# Substitutions in a nanobody against a DUF86 protein

The target is the DUF86 domain-containing protein of Thermosphaera aggregans.

Target sequence: MLDVSEKIISRATDLTNLLMLKYITMLEDLKVYEAEVESSDMSPEDKEATLSMINLLKNIVVKEIYSLAAEGLFNGNNAHEGVTF

Starting nanobody, numbered sequentially along the chain: EVQLVESGGGLVQPGGSLRLSCAASGRIFDTIFAGWYRQAPGKGRELVAGILPLVDEPGYADSVKGRFTISRDNAKNTLYLQMNSLRPEDTAVYYCAFILPRRSRKETWIQQYWGQGTLVTVSS

Modelled complex:
């Protein structure tokens, strides 16, 4: 019975770490897109609207990264000894 | 390989200040997240403050906003936590952590690196 929870926790940790990598990649892509919009010949109105959407998406991704960092990168029993992947 | 050494802990009175340091050796320029965690006796480890190098603004736990400041000195490979207006409930062992990508020929994953911790005691 207790062994099932250990397997679930290990799988949740792996998925959380994978999700962290995905969010970091999304953040990198948004940063590149932001630079492309800023340097484009789009109208000022279109730039402002597009940059506002990019900033909204960045804020969502950043919030999720901090949530993962706060909860999902550690299992409480072994956090001090480090988490190995 | 990355190695982390925390310092700057100690005994301080309520309302006092401390500055924690986390000196990193090894290659950390590709860090995706760095942060300070703390663990009080009988409690789980909690995130106190973090930096995402891809964004300008650090993140803080609600319990420390306005009192603690995280910063980084890239020239010294050092992460800092400035702790002001300290309270007895801030008493804990403080750990720094760095999260870096790791690669093999077959896959990419993340690796967490931790210091050994530095004790902060806030008491009269």

All structures and binding outcomes here are computer predictions, not measurements.

## CDR3 near target F74, and CDR2 at target Y66

Trial 1. In the starting design, our first incumbent, CDR3 residue I99 has no steady contact with the target. Does I99S undermine what the incumbent already does well?

Prediction: No, it keeps pace, and the incumbent stays. Serine only grazes target F74, while binder L54 gains packing on target K31 and binder T108 on target L21. The isoleucine seems to contribute little here.

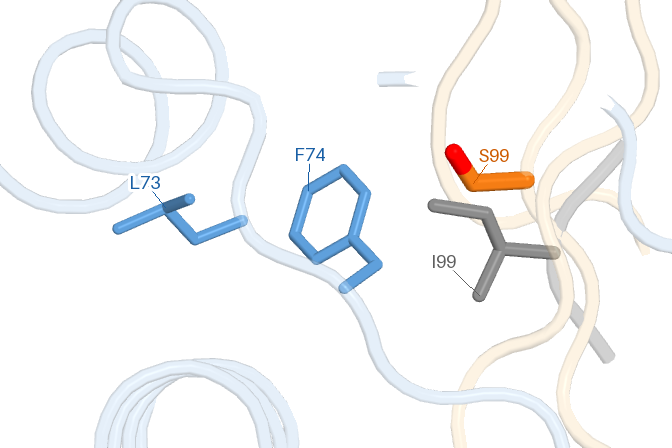
I99S beside target L73 and F74, with the old side chain gray, the new one orange and target residues blue, as in all the close-ups. In every panel, a dashed line is a polar contact in that particular model; the text follows the consensus of the predictions, so the two can differ.

Trial 2. The backbone of G50 in CDR2 hydrogen-bonds to target Y66. How does G50L affect recognition of the target?

Prediction: Recognition suffers. Leucine packs against Y66, but the hydrogen bond goes and the binder shifts. Binder Q112 gains a hydrogen bond to target N17, while binder F33 loses target Y66 and binder V55 loses target L27. Glycine, with no side chain, probably lets the tyrosine approach the backbone.

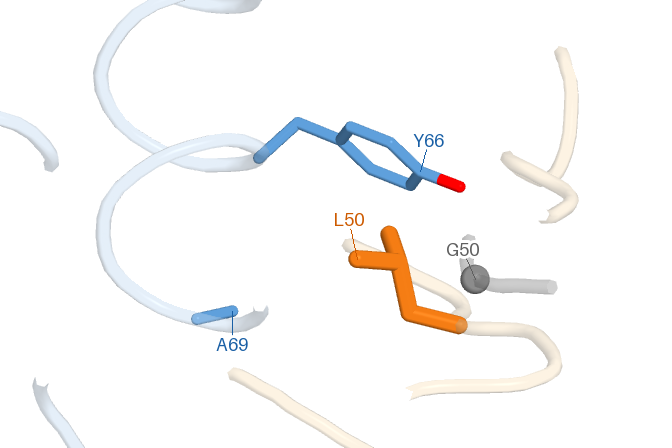
G50L with target Y66 and A69.

Trial 3. Glutamine offers a polar, flexible side chain at the same glycine. Should G50Q bind worse than the incumbent?

Prediction: Yes, worse. Glutamine also trades the hydrogen bond for packing, and the binder moves. Target Y66 loses binder F33, L52 and G59 as partners and picks up L47 and the A61 backbone, while binder V55 reaches target V62. Since greasy and polar side chains both disturb this site, bulk is the likely problem.

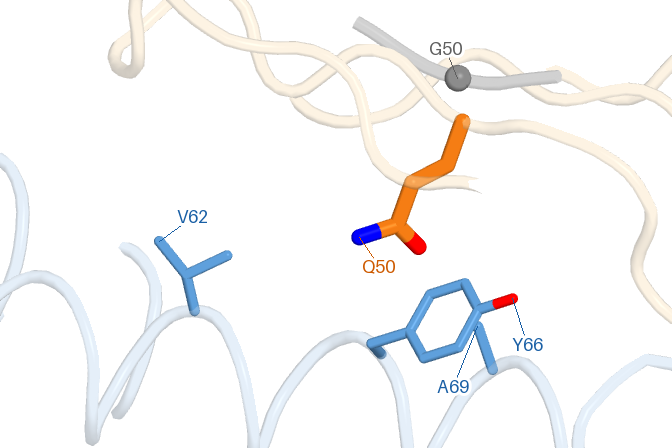
G50Q with target V62, Y66 and A69.

Trial 4. Arginine would put a long, positively charged side chain where the glycine meets target Y66. Does G50R strengthen or weaken the complex?

Prediction: It weakens it greatly. No reliable binding arrangement emerges, so there are no new contacts to interpret. Crowding would fit all the substitutions tried here, and burying a charge may add to the cost.

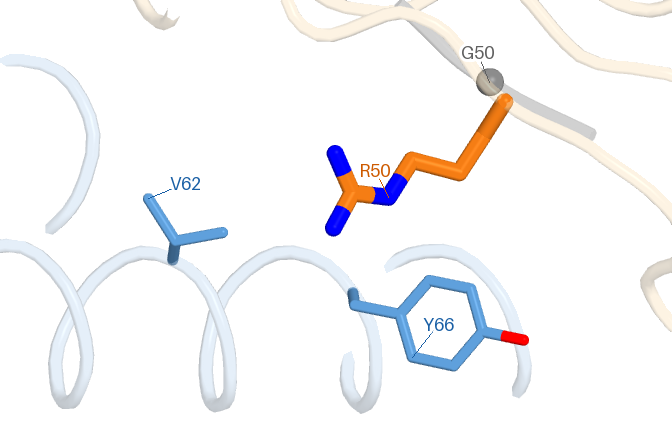
G50R with target V62 and Y66.

## CDR3 around target L21, and the middle of CDR2

Trial 5. I110 in CDR3 rests against target N17, M20 and L21. Does I110L show enhanced affinity over the incumbent?

Prediction: No, affinity is comparable, and I110 stays. The binder shifts, yet leucine packs on the same residues. This largely nonpolar stretch of helix appears to accept either branching pattern.

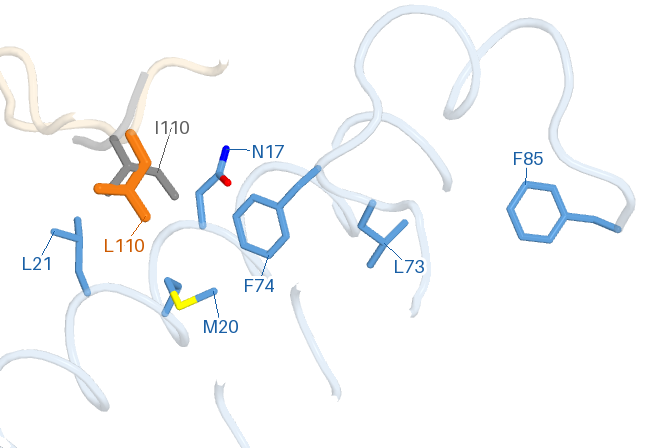
I110L with target N17, M20, L21, L73, F74 and F85.

Trial 6. I51 in CDR2 only brushes target Y66. Does I51L undermine the incumbent's hold on the target?

Prediction: No, it holds level and is not adopted. Leucine brushes Y66 just as lightly, and framework residue W114 gains packing on target A79. A conservative change at so marginal a contact probably alters little.

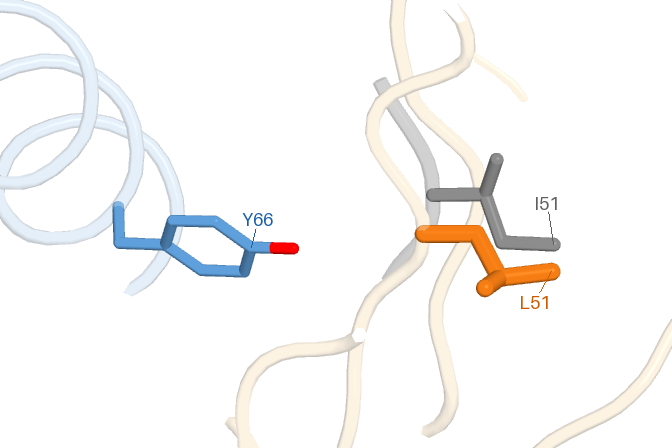
I51L with target Y66.

Trial 7. Back at binder I110, which packs on target N17, M20 and L21, what does I110N do to recognition?

Prediction: Recognition declines. The binder shifts, and asparagine makes only faint contact with those residues. Given that leucine is tolerated, the likely requirement is a hydrophobic side chain able to cover the methionine and leucine, which a short polar amide does poorly.

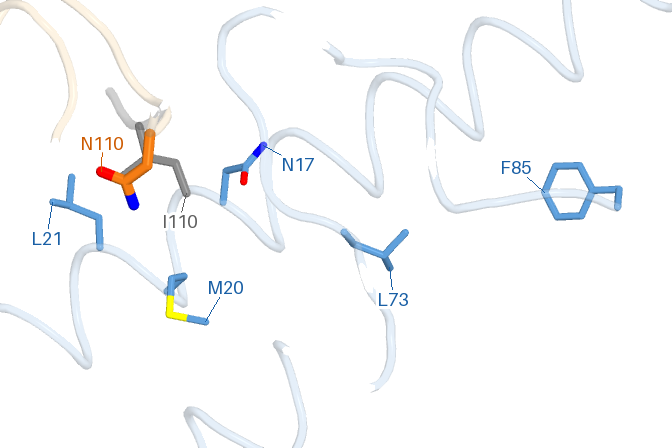
I110N with target N17, M20, L21, L73 and F85.

Trial 8. W109 in CDR3 skims target L21. Should we expect W109F to bind worse than the incumbent?

Prediction: No, about the same, so tryptophan remains. Phenylalanine also skims L21. With the binder repositioned, its T108 packs on L21 and its Q112 hydrogen-bonds to the backbone of target F74. In this design, the smaller aromatic ring seems sufficient.

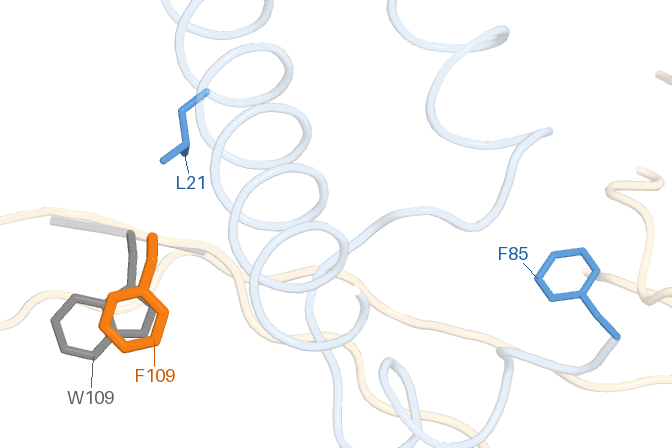
W109F with target L21 and F85.

Trial 9. L52 in CDR2 sits against target V62, I65 and Y66, a hydrophobic patch on a helix. Does L52I strengthen or weaken the complex?

Prediction: It strengthens it, and this variant becomes the incumbent. Isoleucine keeps the same partners, while binder L54 gains packing on target K31 and binder T108 on target L21. Those gains also accompany the neutral I99S, so they cannot be the whole explanation. Branching nearer the backbone may fit the patch better or steady the loop.

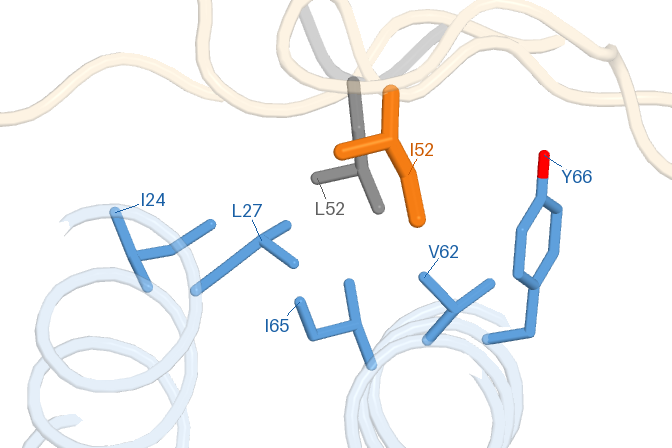
L52I with target I24, L27, V62, I65 and Y66.

## The rim of the CDR3 contact

Trial 10. In the incumbent, now carrying L52I, CDR3 residue Q111 packs on target N77 and hydrogen-bonds to it. Does Q111E raise affinity?

Prediction: No, affinity is similar, and Q111 is retained. Glutamate finds no lasting partner, the binder shifts, and its W114 gains packing on target F74. The bond to N77 may be worth little because water can satisfy such polar groups, or the new packing may compensate.

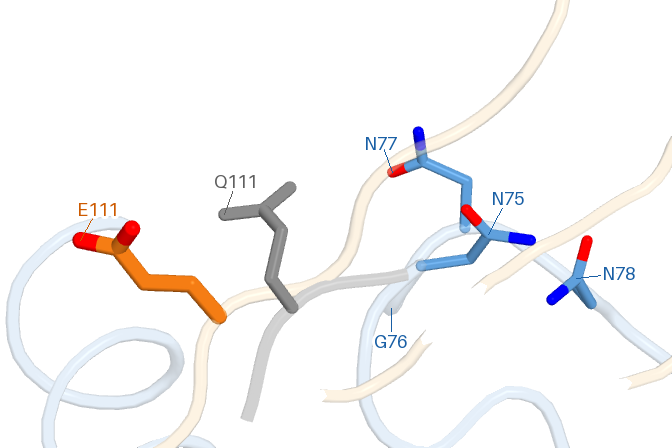
Q111E with target N75, G76, N77 and N78.

Trial 11. T108 in CDR3 packs on target L21. Does T108E undercut what the incumbent does well?

Prediction: No, it keeps pace without displacing the incumbent. Glutamate scarcely reaches L21, so the threonine's packing appears dispensable. The position may be exposed enough for a charge to remain in water.

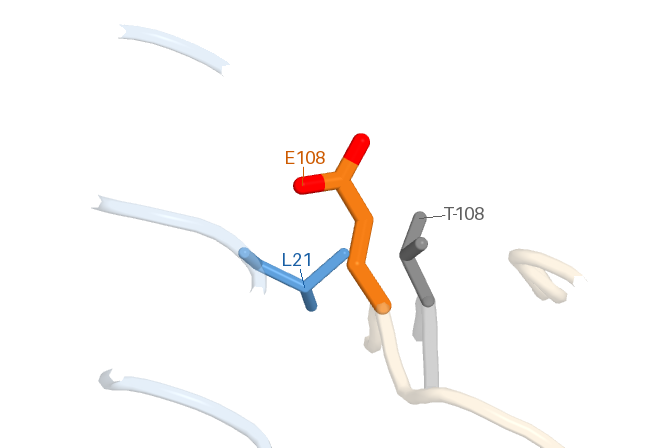
T108E with target L21.

## CDR2 against the target helices

Trial 12. L54 in CDR2 packs on target L27, E28 and K31, and its backbone hydrogen-bonds to K31. How does L54Y change recognition?

Prediction: Recognition worsens. Tyrosine packs on E28 and hydrogen-bonds to it, but gives up L27 and K31, while binder V55 gains target V62. Leucine probably nestles between L27 and the nonpolar stems of the charged residues in a way a rigid ring cannot, and the new bond does not appear to repay that loss.

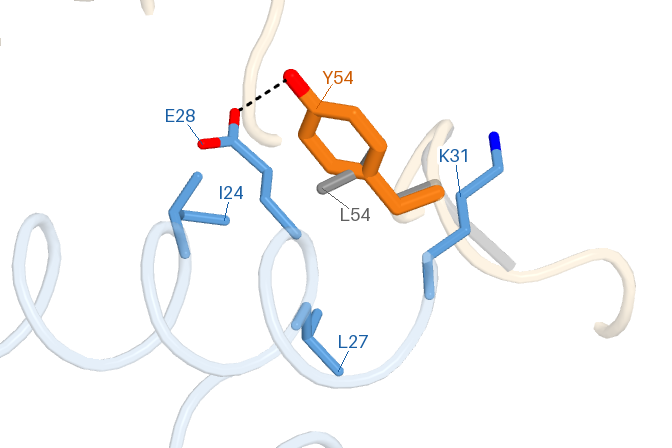
L54Y with target I24, L27, E28 and K31.

Trial 13. Binder I52 lies against target V62, I65 and Y66. Should I52Y bind worse than the incumbent?

Prediction: Yes, far worse. The variant has no dependable placement on the target. Leucine and isoleucine both fit here, which suggests a snug nonpolar space that cannot take a large ring with a hydroxyl tip.

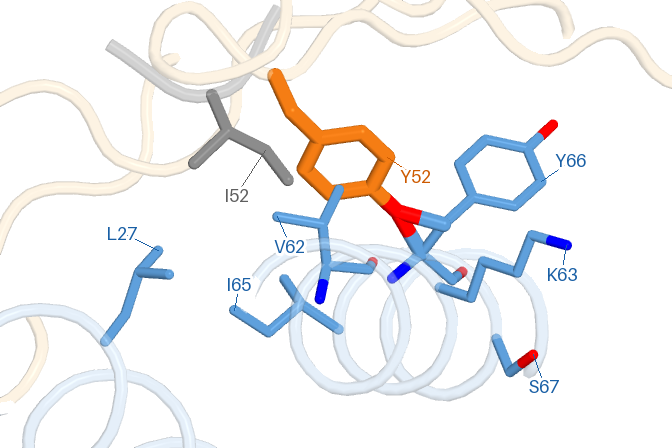
I52Y with target L27, V62, K63, I65, Y66 and S67.

## The flanks of CDR2 and CDR3

Trial 14. Serine lacks the methyl group of binder T108, which packs on target L21. Does T108S strengthen or weaken the complex?

Prediction: It does neither, and threonine stays. The binder shifts, leaving serine in light contact with target L18 and L21. Together with the glutamate result, this suggests that little depends on close packing at position 108.

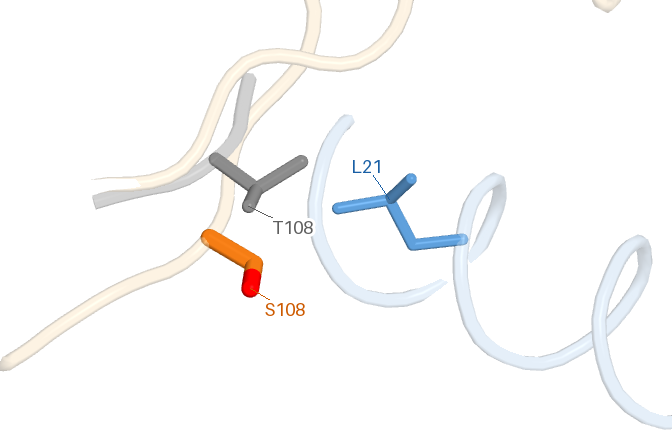
T108S with target L21.

Trial 15. P58 in CDR2 makes only glancing contact with target Y66. Does P58K show enhanced affinity over the incumbent?

Prediction: Yes, enhanced, so the incumbent now carries both L52I and P58K. Lysine itself hardly touches Y66. The gains lie elsewhere, with binder E57 packing on target V62, binder I99 on target A69, and binder W109 on target N75. Removing proline's backbone constraint may let the binder settle more closely, although an effect of the added charge cannot be excluded.

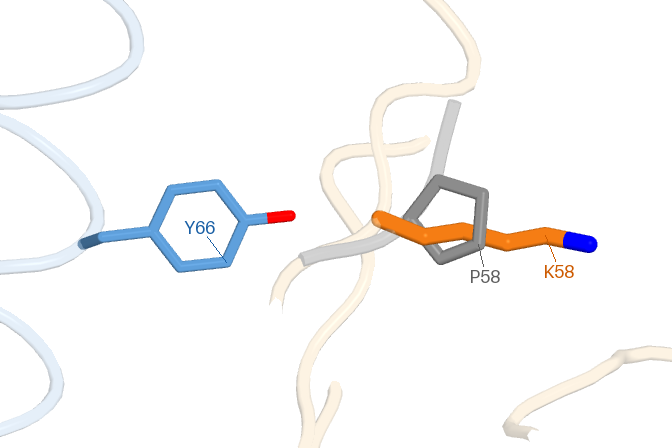
P58K with target Y66.

Trial 16. Binder W109 now packs on target N75. Does W109H undermine what the incumbent does well?

Prediction: Yes, it undermines it, and tryptophan stays. Histidine leaves N75 and only grazes target L21. Binder Y37 loses its packing on target A69, binder I110 its backbone hydrogen bond to target N17, and binder Q111 its packing on N75. A smaller, more polar ring may support CDR3 less well. Phenylalanine was tolerated in an earlier design, however, so the difference could reflect either chemistry or context.

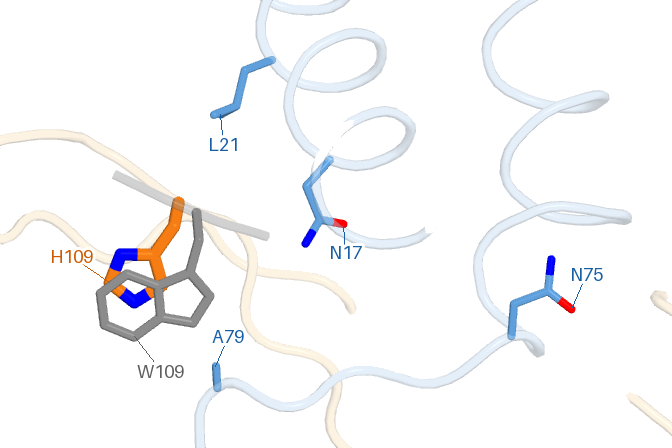
W109H with target N17, L21, N75 and A79.

## What this target wants from a binder

The best design combines L52I and P58K. It is predicted to bind far better than the starting nanobody, with a confidently modelled interface.

Final sequence: EVQLVESGGGLVQPGGSLRLSCAASGRIFDTIFAGWYRQAPGKGRELVAGIIPLVDEKGYADSVKGRFTISRDNAKNTLYLQMNSLRPEDTAVYYCAFILPRRSRKETWIQQYWGQGTLVTVSS

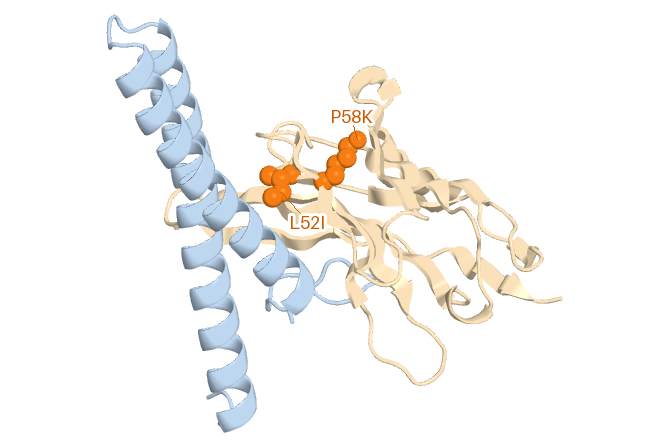
The whole final complex, with the target pale blue, the binder pale orange and the side chains that differ from the start as orange spheres.

The predictions favor a close fit around target Y66. Binder G50, E57 and G59 hydrogen-bond to it through their backbones, while F33 and I52 pack against it. Position 50 does best as glycine, and position 52 as a compact hydrophobic residue, with isoleucine ahead of leucine against target V62, I65 and Y66. Leucine suits position 54, across target L27, E28 and K31. Lysine is preferred to proline at 58, probably for indirect reasons.

In CDR3, the predictions favor isoleucine or leucine at 110, against target N17, M20 and L21, and tryptophan at 109, beside target N75. Binder Q111, Q112 and W114 also engage the target loop from F74 to A79, and framework Y37 and L47 meet target A69 and A70, though of these binder residues only Q111 was varied. Positions 51, 99, 108 and 111 tolerate the substitutions tried, in the designs where they were tested, without a clear gain.

The predictions argue against bulky side chains at 50, tyrosine at 52 or 54, asparagine at 110 and histidine at 109. Overall, they favor nonpolar side chains sized to the helical patches, with room left for Y66 to reach the binder's backbone.